# Shaping a minibinder against a Priestia DUF7668 protein

The target, a DUF7668 domain-containing protein from Priestia (possibly one domain of it): MENVNKVKELIKGIVQELVQHNIESLPLEDDSEISNLKEELSLYPGVMTFPPEVAYDQLEDGFYIDQPDAPHFSLGKKNVKKQFPKLIYMVDFDLYYDNERSNLTLQCNIYENKSGDWMIKVSDIHVM

The starting design, an 81-residue minibinder: MNPAFEKLYELVAGHVLSLARLARRFPAGARRFEELKREAQRLLEAVANAEETEEEHARLYERLEELKRRGFAVAREARQQ

In silico complex, binder last:
Amino acid sequence: MENVNKVKELIKGIVQELVQHNIESLPLEDDSEISNLKEELSLYPGVMTFPPEVAYDQLEDGFYIDQPDAPHFSLGKKNVKKQFPKLIYMVDFDLYYDNERSNLTLQCNIYENKSGDWMIKVSDIHVM
Amino acid sequence: MNPAFEKLYELVAGHVLSLARLARRFPAGARRFEELKREAQRLLEAVANAEETEEEHARLYERLEELKRRGFAVAREARQQ
């Protein structure tokens, strides 16, 4: 319950930035992808609109939250020694265009740092 | 591992998890997502064992981007079914 509310607040913040066209300040998983992201968004038809508040409560219906099973993969620690920030959630959220749910999906990762603070990063935005 | 390759490793690892999630979310595409997941796991090993040059980084990064494009295409097709 409390963790889902924190996820909702983080994803809501990203969605608000997107709807307001504040693309440059988005926390991206890979900063080098900002130009590709802008291009993809510019080609999608219609006007991105704020989701209804209920969209953030409709789990498994446009708002998908997963906990990764193993933050450390089978190659283990062979060439990767970093334990933080730790990936704790993966989130898919269907964006809204012209006040309707679309097939353009926002994908985000949520990390926890050593202090226990949560950080959200945009992984991808693609038609799905 | 230098920071660029460490970051690429993390990106590929995240995509392996994303493909597993897509397989659960879109059952019609599950076989294709599992195939892509196995390819991503091989890419993860390739990143871990790569010579840490700019040329190798660019090559491996492009492989990740290709896997992403294929995965999103599978999701689009599976969603329409």
């Amino acid at each position: 319950m409390e963790n889902v509310n924190k996820v909702k607040e983080l994803i809501k913040g990203i969605v608000q930035e997107l709807v307001q066209h504040n693309i440059e300040s988005l926390p991206l998983e890979d900063d080098s992808e900002i130009s590709n992201l802008k291009e993809e968004l510019s080609l999608y038809p219609g006007v991105m609109t704020f989701p209804p508040e209920v969209a953030y409560d409709q789990l498994e219906d446009g708002f998908y939250i997963d906990q990764p099973d193993a933050p450390h993969f089978s190659l283990g620690k062979k060439n990767v020694k970093k334990q933080f920030p730790k990936l704790i959630y993966m989130v898919d959220f269907d964006l809204y265009y012209d006040n309707e749910r679309s097939n353009l999906t926002l994908q985000c990762n949520i990390y926890e740092n050593k202090s226990g603070d949560w950080m959200i990063k945009v992984s991808d935005i693609h038609v799905m | 591992m230098n920071p660029a390759f460490e970051k690429l490793y993390e990106l590929v690892a995240g995509h392996v998890l994303s493909l597993a999630r897509l397989a659960r979310r879109f059952p019609a595409g599950a076989r294709r997502f599992e195939e892509l997941k196995r390819e991503a796991q091989r890419l993860l090993e390739a990143v871990a064992n790569a010579e840490e040059t700019e040329e190798e980084h660019a090559r491996l990064y492009e492989r990740l981007e290709e896997l992403k494009r294929r995965g999103f295409a599978v999701a689009r097709e599976a969603r329409q079914q």

The site centers on target strands where Tyr64 and Met90 lie among the acidic Asp66, Asp92 and Asp94. Around them are a loop carrying Phe73, an acidic stretch from Glu29 to Glu33, and the end of the chain at Val127 and Met128. The binder meets this surface with helices 1 and 3.

Every structure and effect here comes from a computer prediction, with nothing measured in a laboratory. Each variant is built on the reference, the best design so far, and compared with it.

## The acidic strands and their flanks

What happens with R76M, on helix 3? Predicted binding is weaker. In the starting design, the binder's Arg76 rests against the target's Val127 and Met128. Methionine keeps a long, flexible chain but has no charged tip, so the tip may matter, although the variant cannot be placed reliably enough to tell.

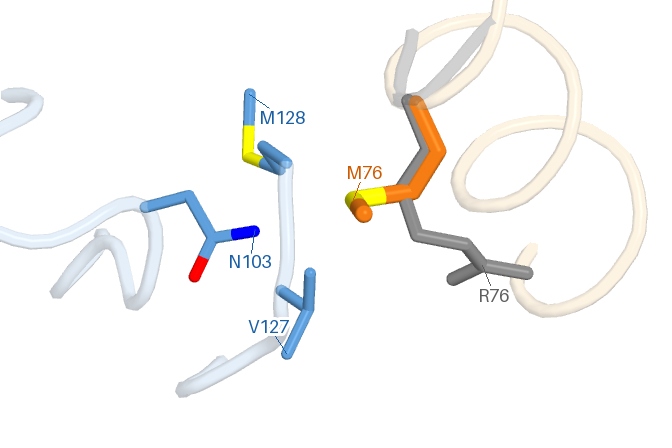
R76M overlaid on the reference pose, with the old side chain gray, the new one orange, and target residues Asn103, Val127 and Met128 blue. The close-ups each come from a single predicted structure, whose polar contacts are dashed; the text goes by what most predictions agree on, which may be fewer bonds.

How does a charge reversal on helix 1, R21E, fare? Computed binding goes down sharply. The binder's Arg21 lies against target Met90 and forms salt bridges with Asp66 and Asp92. The variant's position is uncertain, but a glutamate here would probably be repelled by those same aspartates.

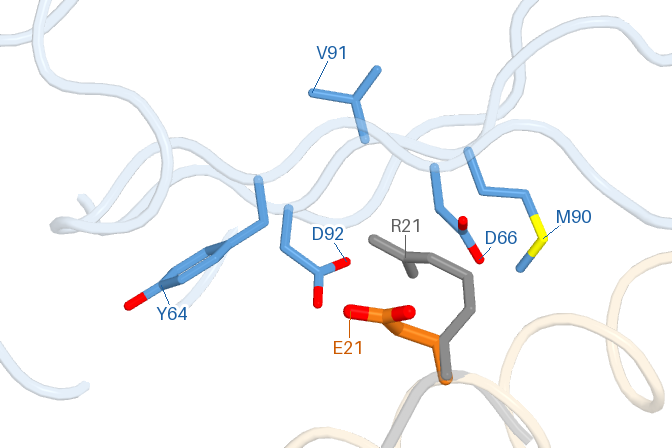
R21E beside target Tyr64, Asp66, Met90 and Asp92.

What does F72R do on helix 3? It is expected to reduce affinity. The binder's Phe72 covers target Asp124, His126 and Met128. Arginine could in principle pair with the aspartate, yet no dependable arrangement emerges, suggesting that a flat, nonpolar ring suits this patch better.

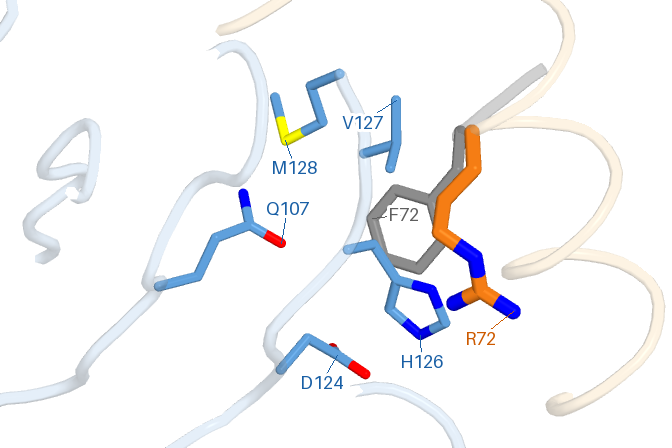
F72R overlaid on the reference pose, near target Asp124, His126 and Met128.

What if position 21 turns nonpolar, with R21I? Predicted binding is about the same, so the reference stays. Isoleucine gives up the arginine's salt bridges and sits against target Tyr64, Asp66, Met90 and Asp92. The binder shifts: its Arg24 gains a salt bridge to target Glu60, while its Tyr61 loses hydrogen bonds to Asp30 and Glu33. The new contacts appear to offset the lost ones, so a positive charge seems dispensable here.

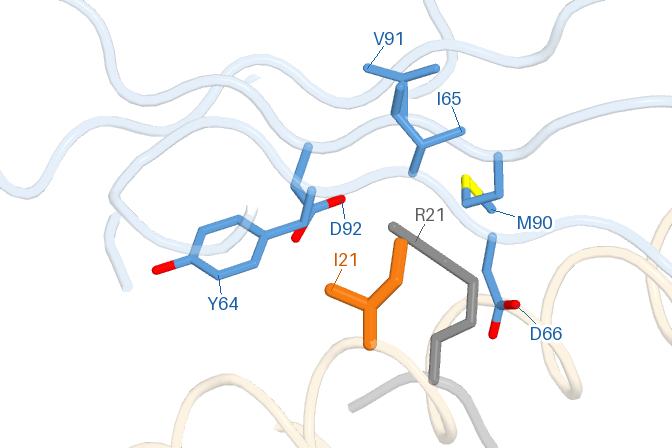
R21I among target Tyr64, Asp66, Met90 and Asp92.

How does K7H play out, near the start of helix 1? The predicted effect is negative. The binder's Lys7 forms a salt bridge with target Glu29 and a hydrogen bond to its backbone. Histidine is shorter and mostly uncharged, so it plausibly does this job poorly, though its own contacts are unresolved.

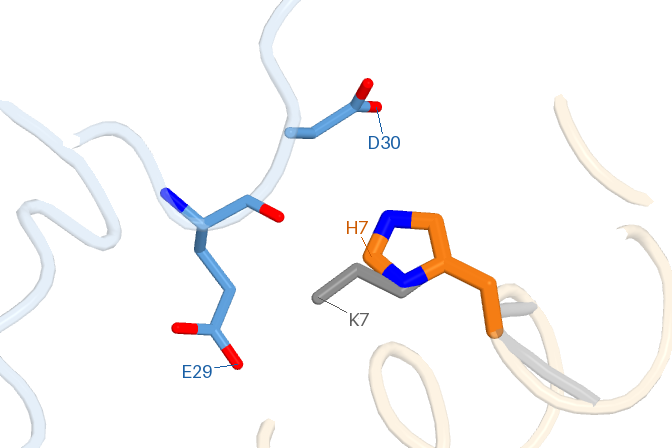
K7H overlaid on the reference pose, next to target Glu29 and Asp30.

## Around the target's Phe73 and Met128

What follows from L17V, in the middle of helix 1? It is predicted to weaken binding. The binder's Leu17 nestles among target Pro68, Phe73 and Met90. The variant yields no trustworthy complex, but valine, shorter and branched close to the backbone, may fail to reach across this nonpolar patch.

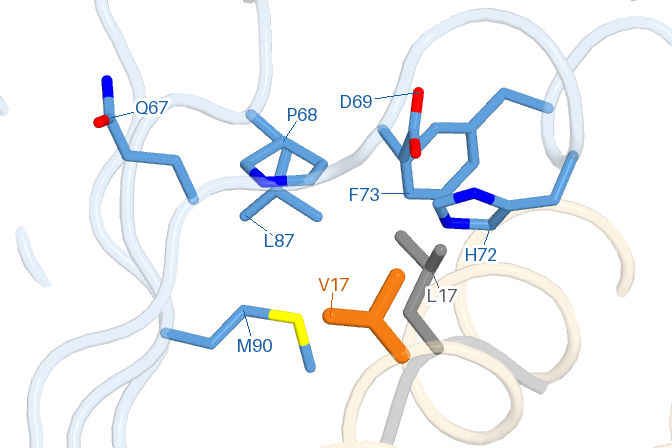
L17V with target Pro68, Phe73, Leu87 and Met90.

And what of a longer side chain on helix 3, A75M? Computed binding goes down. The binder's Ala75 already touches target Met128 with just a methyl group. Methionine may crowd that close approach, although where it would settle is unclear.

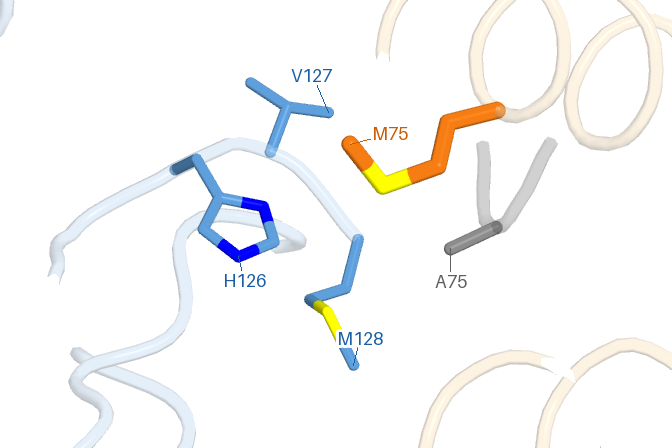
A75M near target His126, Val127 and Met128.

What does an aromatic ring bring to helix 1 in A13Y? Predicted binding is weaker. The binder's Ala13 lies against target Phe73. Aromatic rings can stack when they have room, but this variant has no well-defined placement, and the space may only suit something small.

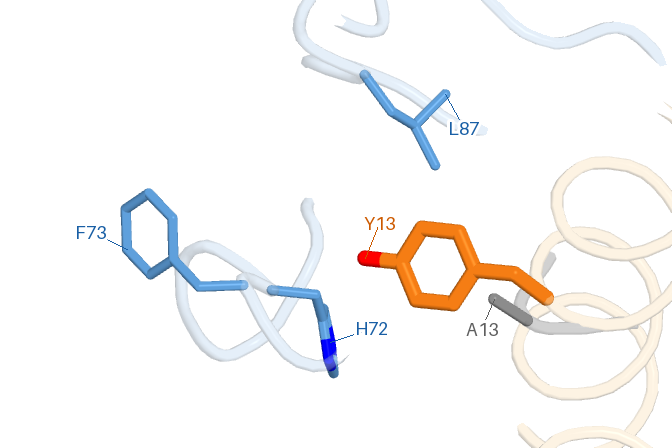
A13Y beside target His72, Phe73 and Leu87.

How does the same substitution behave on helix 2, as A48Y? It is expected to reduce affinity. The binder's Ala48 has no consistent contact with the target in the reference, and the variant's geometry is uncertain. The contacts leave this result unexplained.

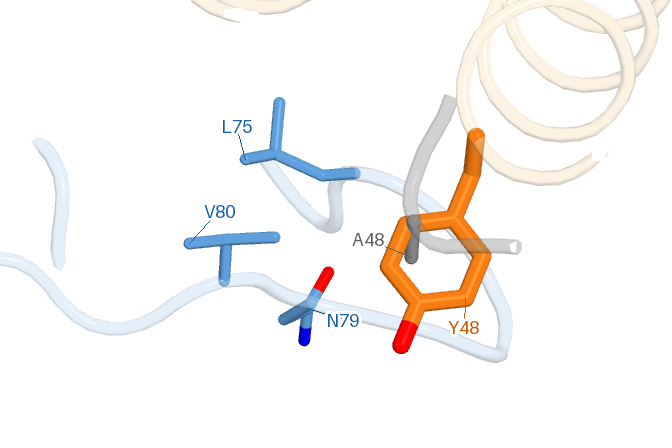
A48Y with target Leu75, Asn79 and Val80.

## Polar side chains on helices 1 and 3

What happens when helix 1 takes S18R? Predicted binding is stronger, and this variant becomes the reference. The binder's Ser18 only grazes target Met90 and Gln107. Arg18 lies along them, forms a salt bridge with Asp92, and donates hydrogen bonds to Asn109 and the backbones of Val91 and Cys108. The binder shifts, losing the salt bridges from its Glu10 to target Lys82 and from its Arg24 to target Asp66. Arginine's reach and charged tip apparently more than repay that cost.

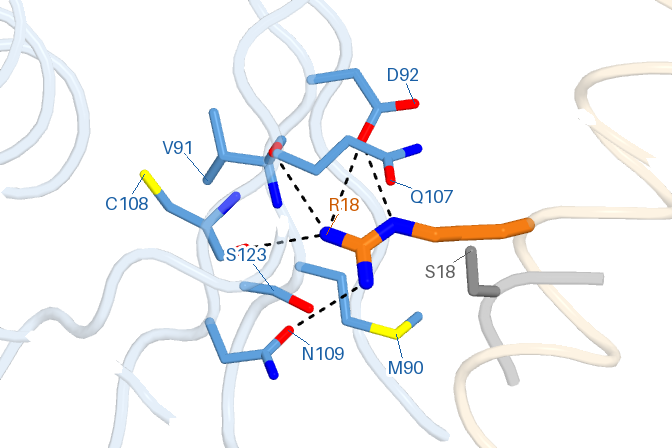
S18R among target Met90, Val91, Asp92, Gln107, Cys108 and Asn109.

What comes of exchanging one positive residue for another on helix 1, with R25K? Computed binding goes down steeply. The binder's Arg25 leans on target Tyr64, hydrogen-bonds to it and pairs with Asp94. Lysine keeps the packing and the salt bridge but loses the hydrogen bond. Arginine's broad tip may therefore matter beyond its charge, though the contact changes look modest for so large an effect.

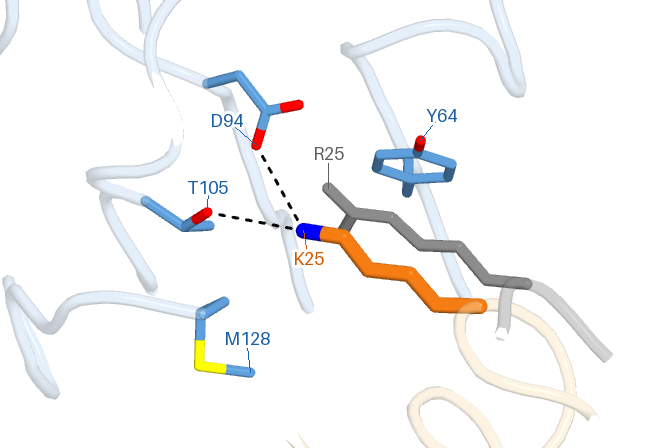
R25K near target Tyr64, Asp94, Thr105 and Met128.

How does E65Q, on helix 3, compare? The predicted effect is positive, and the mutation joins S18R in the reference. The binder's Glu65 sits near target Asp124, a like charge. Glutamine is similar in size but neutral, and merely brushes target Glu33. Relief of repulsion is a likely explanation, perhaps helped by the binder's Lys7 regaining its hydrogen bond to the backbone of target Glu29.

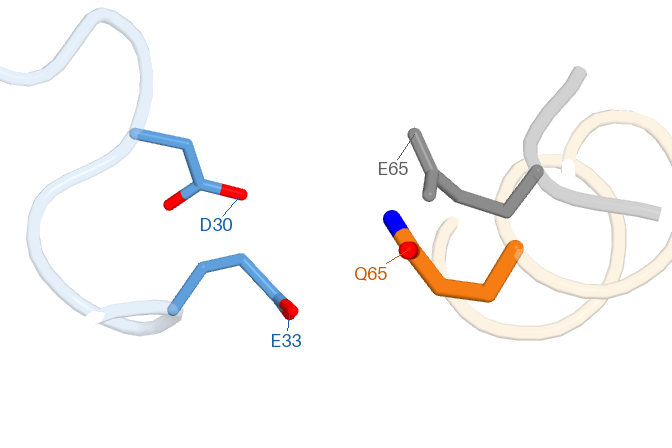
E65Q with target Asp30 and Glu33.

What about a shorter acid on helix 1, E10D? Predicted binding is essentially unchanged, and the mutation is not kept. The binder's Glu10 forms a salt bridge with target Lys82, whereas Asp10 touches Leu87 instead. That salt bridge seems to contribute little on balance.

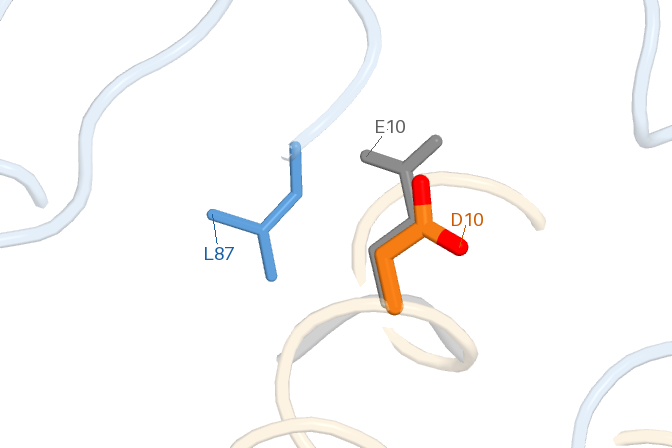
E10D near target Leu87, with the reference binder overlaid on the variant's pose.

How does position 18 respond to R18H? The mutation is predicted to weaken binding greatly. Histidine still contacts target Met90 and Gln107, but the salt bridge to Asp92 becomes a hydrogen bond, and the bonds to Asn109 and the Cys108 backbone disappear. Together with the serine comparison, this suggests that the position calls for both length and positive charge.

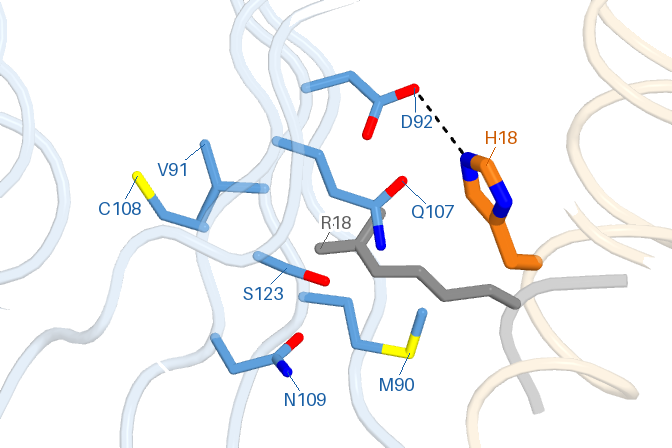
R18H among target Met90, Asp92, Gln107, Cys108 and Asn109.

## From the rim to the central strands

What does a hydroxyl group do on helix 3, in A75S? Computed binding holds about level, and the reference keeps alanine. Serine touches target Met128 just as alanine does, while the binder's Arg76 picks up a hydrogen bond to the backbone of target Val127. Set beside A75M, this suggests that small size matters more here than polarity.

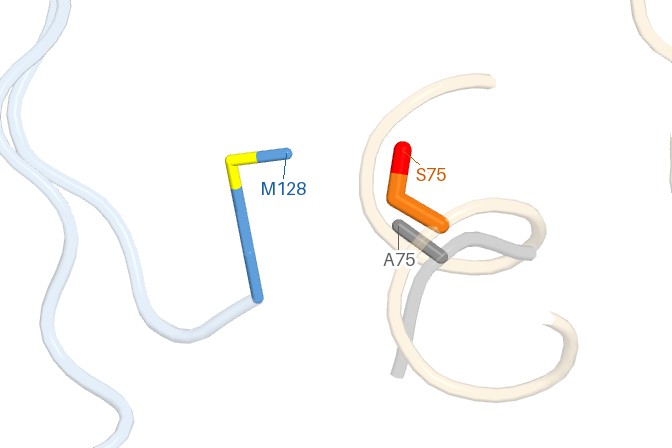
A75S next to target Met128.

Where does Y61D, earlier on the same helix, lead? It is expected to reduce affinity. The binder's Tyr61 rests on target Asp30 and hydrogen-bonds to Asp30, Ser32 and Glu33. Aspartate loses all of this and puts a negative charge near Asp30, so lost contacts and repulsion probably both contribute.

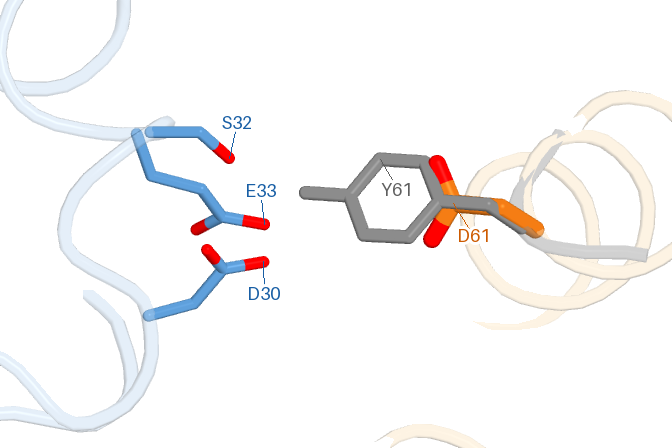
Y61D beside target Asp30, Ser32 and Glu33.

What is the effect of E45F, on helix 2? Predicted binding stays much the same, and the reference stands. Neither glutamate nor phenylalanine makes lasting contact with the target from this position, which probably explains why such different chemistry matters so little.

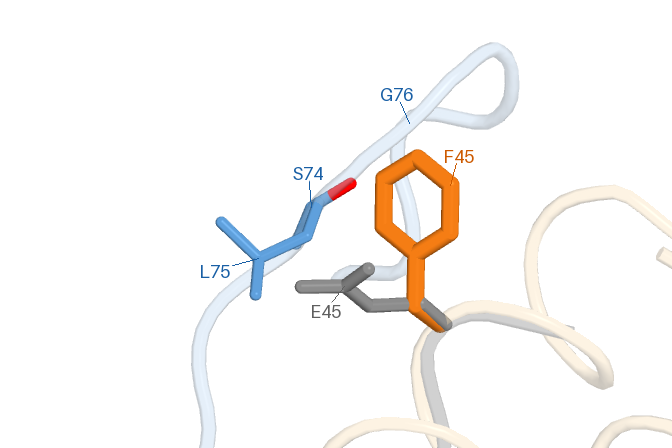
E45F with target Ser74, Leu75 and Gly76.

How does helix 1 fare with L11Y? The predicted effect is negative. The binder's Leu11 fits against target Glu29 and Asp30, while tyrosine keeps only Glu29. Farther off, the binder's Arg21 loses target Met90 and Asp92, and its Tyr61 loses the hydrogen bond to Ser32. Despite some new contacts elsewhere, the bulkier ring may disturb how the helix sits.

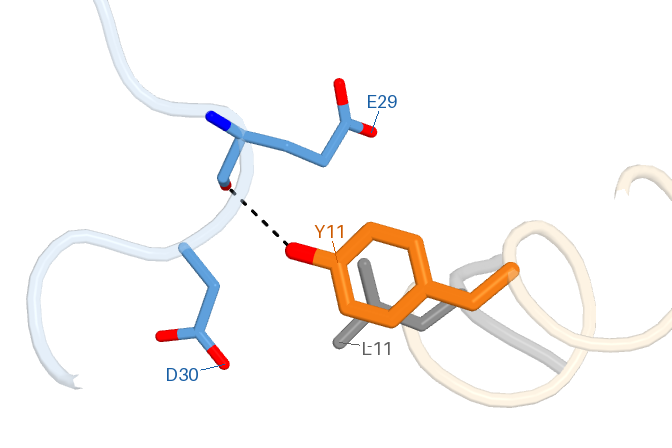
L11Y near target Glu29 and Asp30.

What does position 21 make of an aromatic ring, in R21F? Predicted binding is much stronger, and the variant becomes the reference. The arginine's salt bridges to target Asp66 and Asp92 are gone, but Phe21 spreads across Tyr64, Ile65, Asp66, Met90, Val91 and Asp92. A broad, flat ring plausibly covers these strands better than arginine or isoleucine, without glutamate's repulsion. The comparison is imperfect, because isoleucine and glutamate appear only in variants lacking S18R/E65Q.

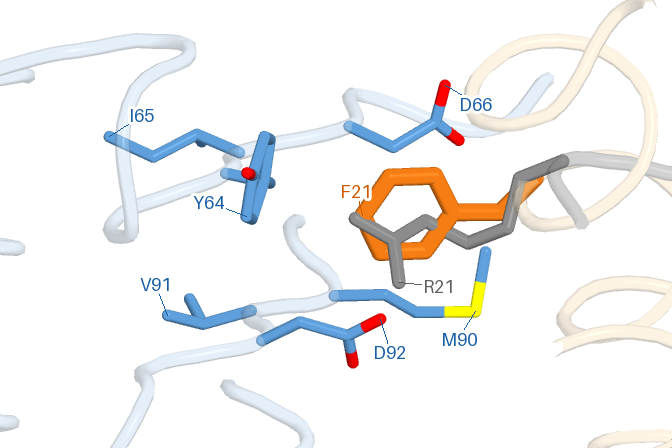
R21F with target Tyr64, Ile65, Asp66, Met90, Val91 and Asp92.

## The interface as a whole

The best design overall carries S18R/R21F/E65Q, and its predicted binding is far stronger than that of the starting design. Its interface is modelled with confidence.

Its sequence: MNPAFEKLYELVAGHVLRLAFLARRFPAGARRFEELKREAQRLLEAVANAEETEEEHARLYERLQELKRRGFAVAREARQQ

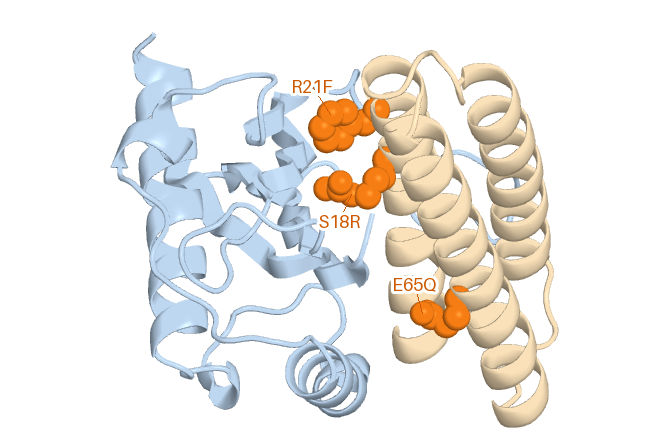
The whole final complex, with the target pale blue, the binder pale orange and the S18R/R21F/E65Q side chains as orange spheres.

The predictions favor a binder whose helix 1 combines packing with well-placed positive charge on the target's strands. That means arginine at position 18 to reach target Asp92, Cys108 and Asn109, phenylalanine at 21 to cover the surface around Tyr64 and Met90, and arginine rather than lysine at 25. Along the rest of that helix, they favor keeping the binder's Lys7 and Leu11 against target Glu29, a small Ala13 against Phe73, and the full length of Leu17 by Pro68 and Met90.

On helix 3, they favor Tyr61 for hydrogen bonds to the target's acidic stretch, and neutral glutamine over glutamate at 65. Around target Met128, the preferred binder residues are the aromatic Phe72, a small alanine or serine at 75, and Arg76. Binder positions 10 and 45 tolerate the substitutions tried.

The changes to avoid, by these predictions, are negative charges at binder positions 21, 61 and 65, added bulk at 11, 13, 48 and 75, and shorter side chains at 7, 17 and 18. Positive charge alone is no recipe for this acidic target: at both 21 and 72, phenylalanine is expected to give higher affinity than arginine.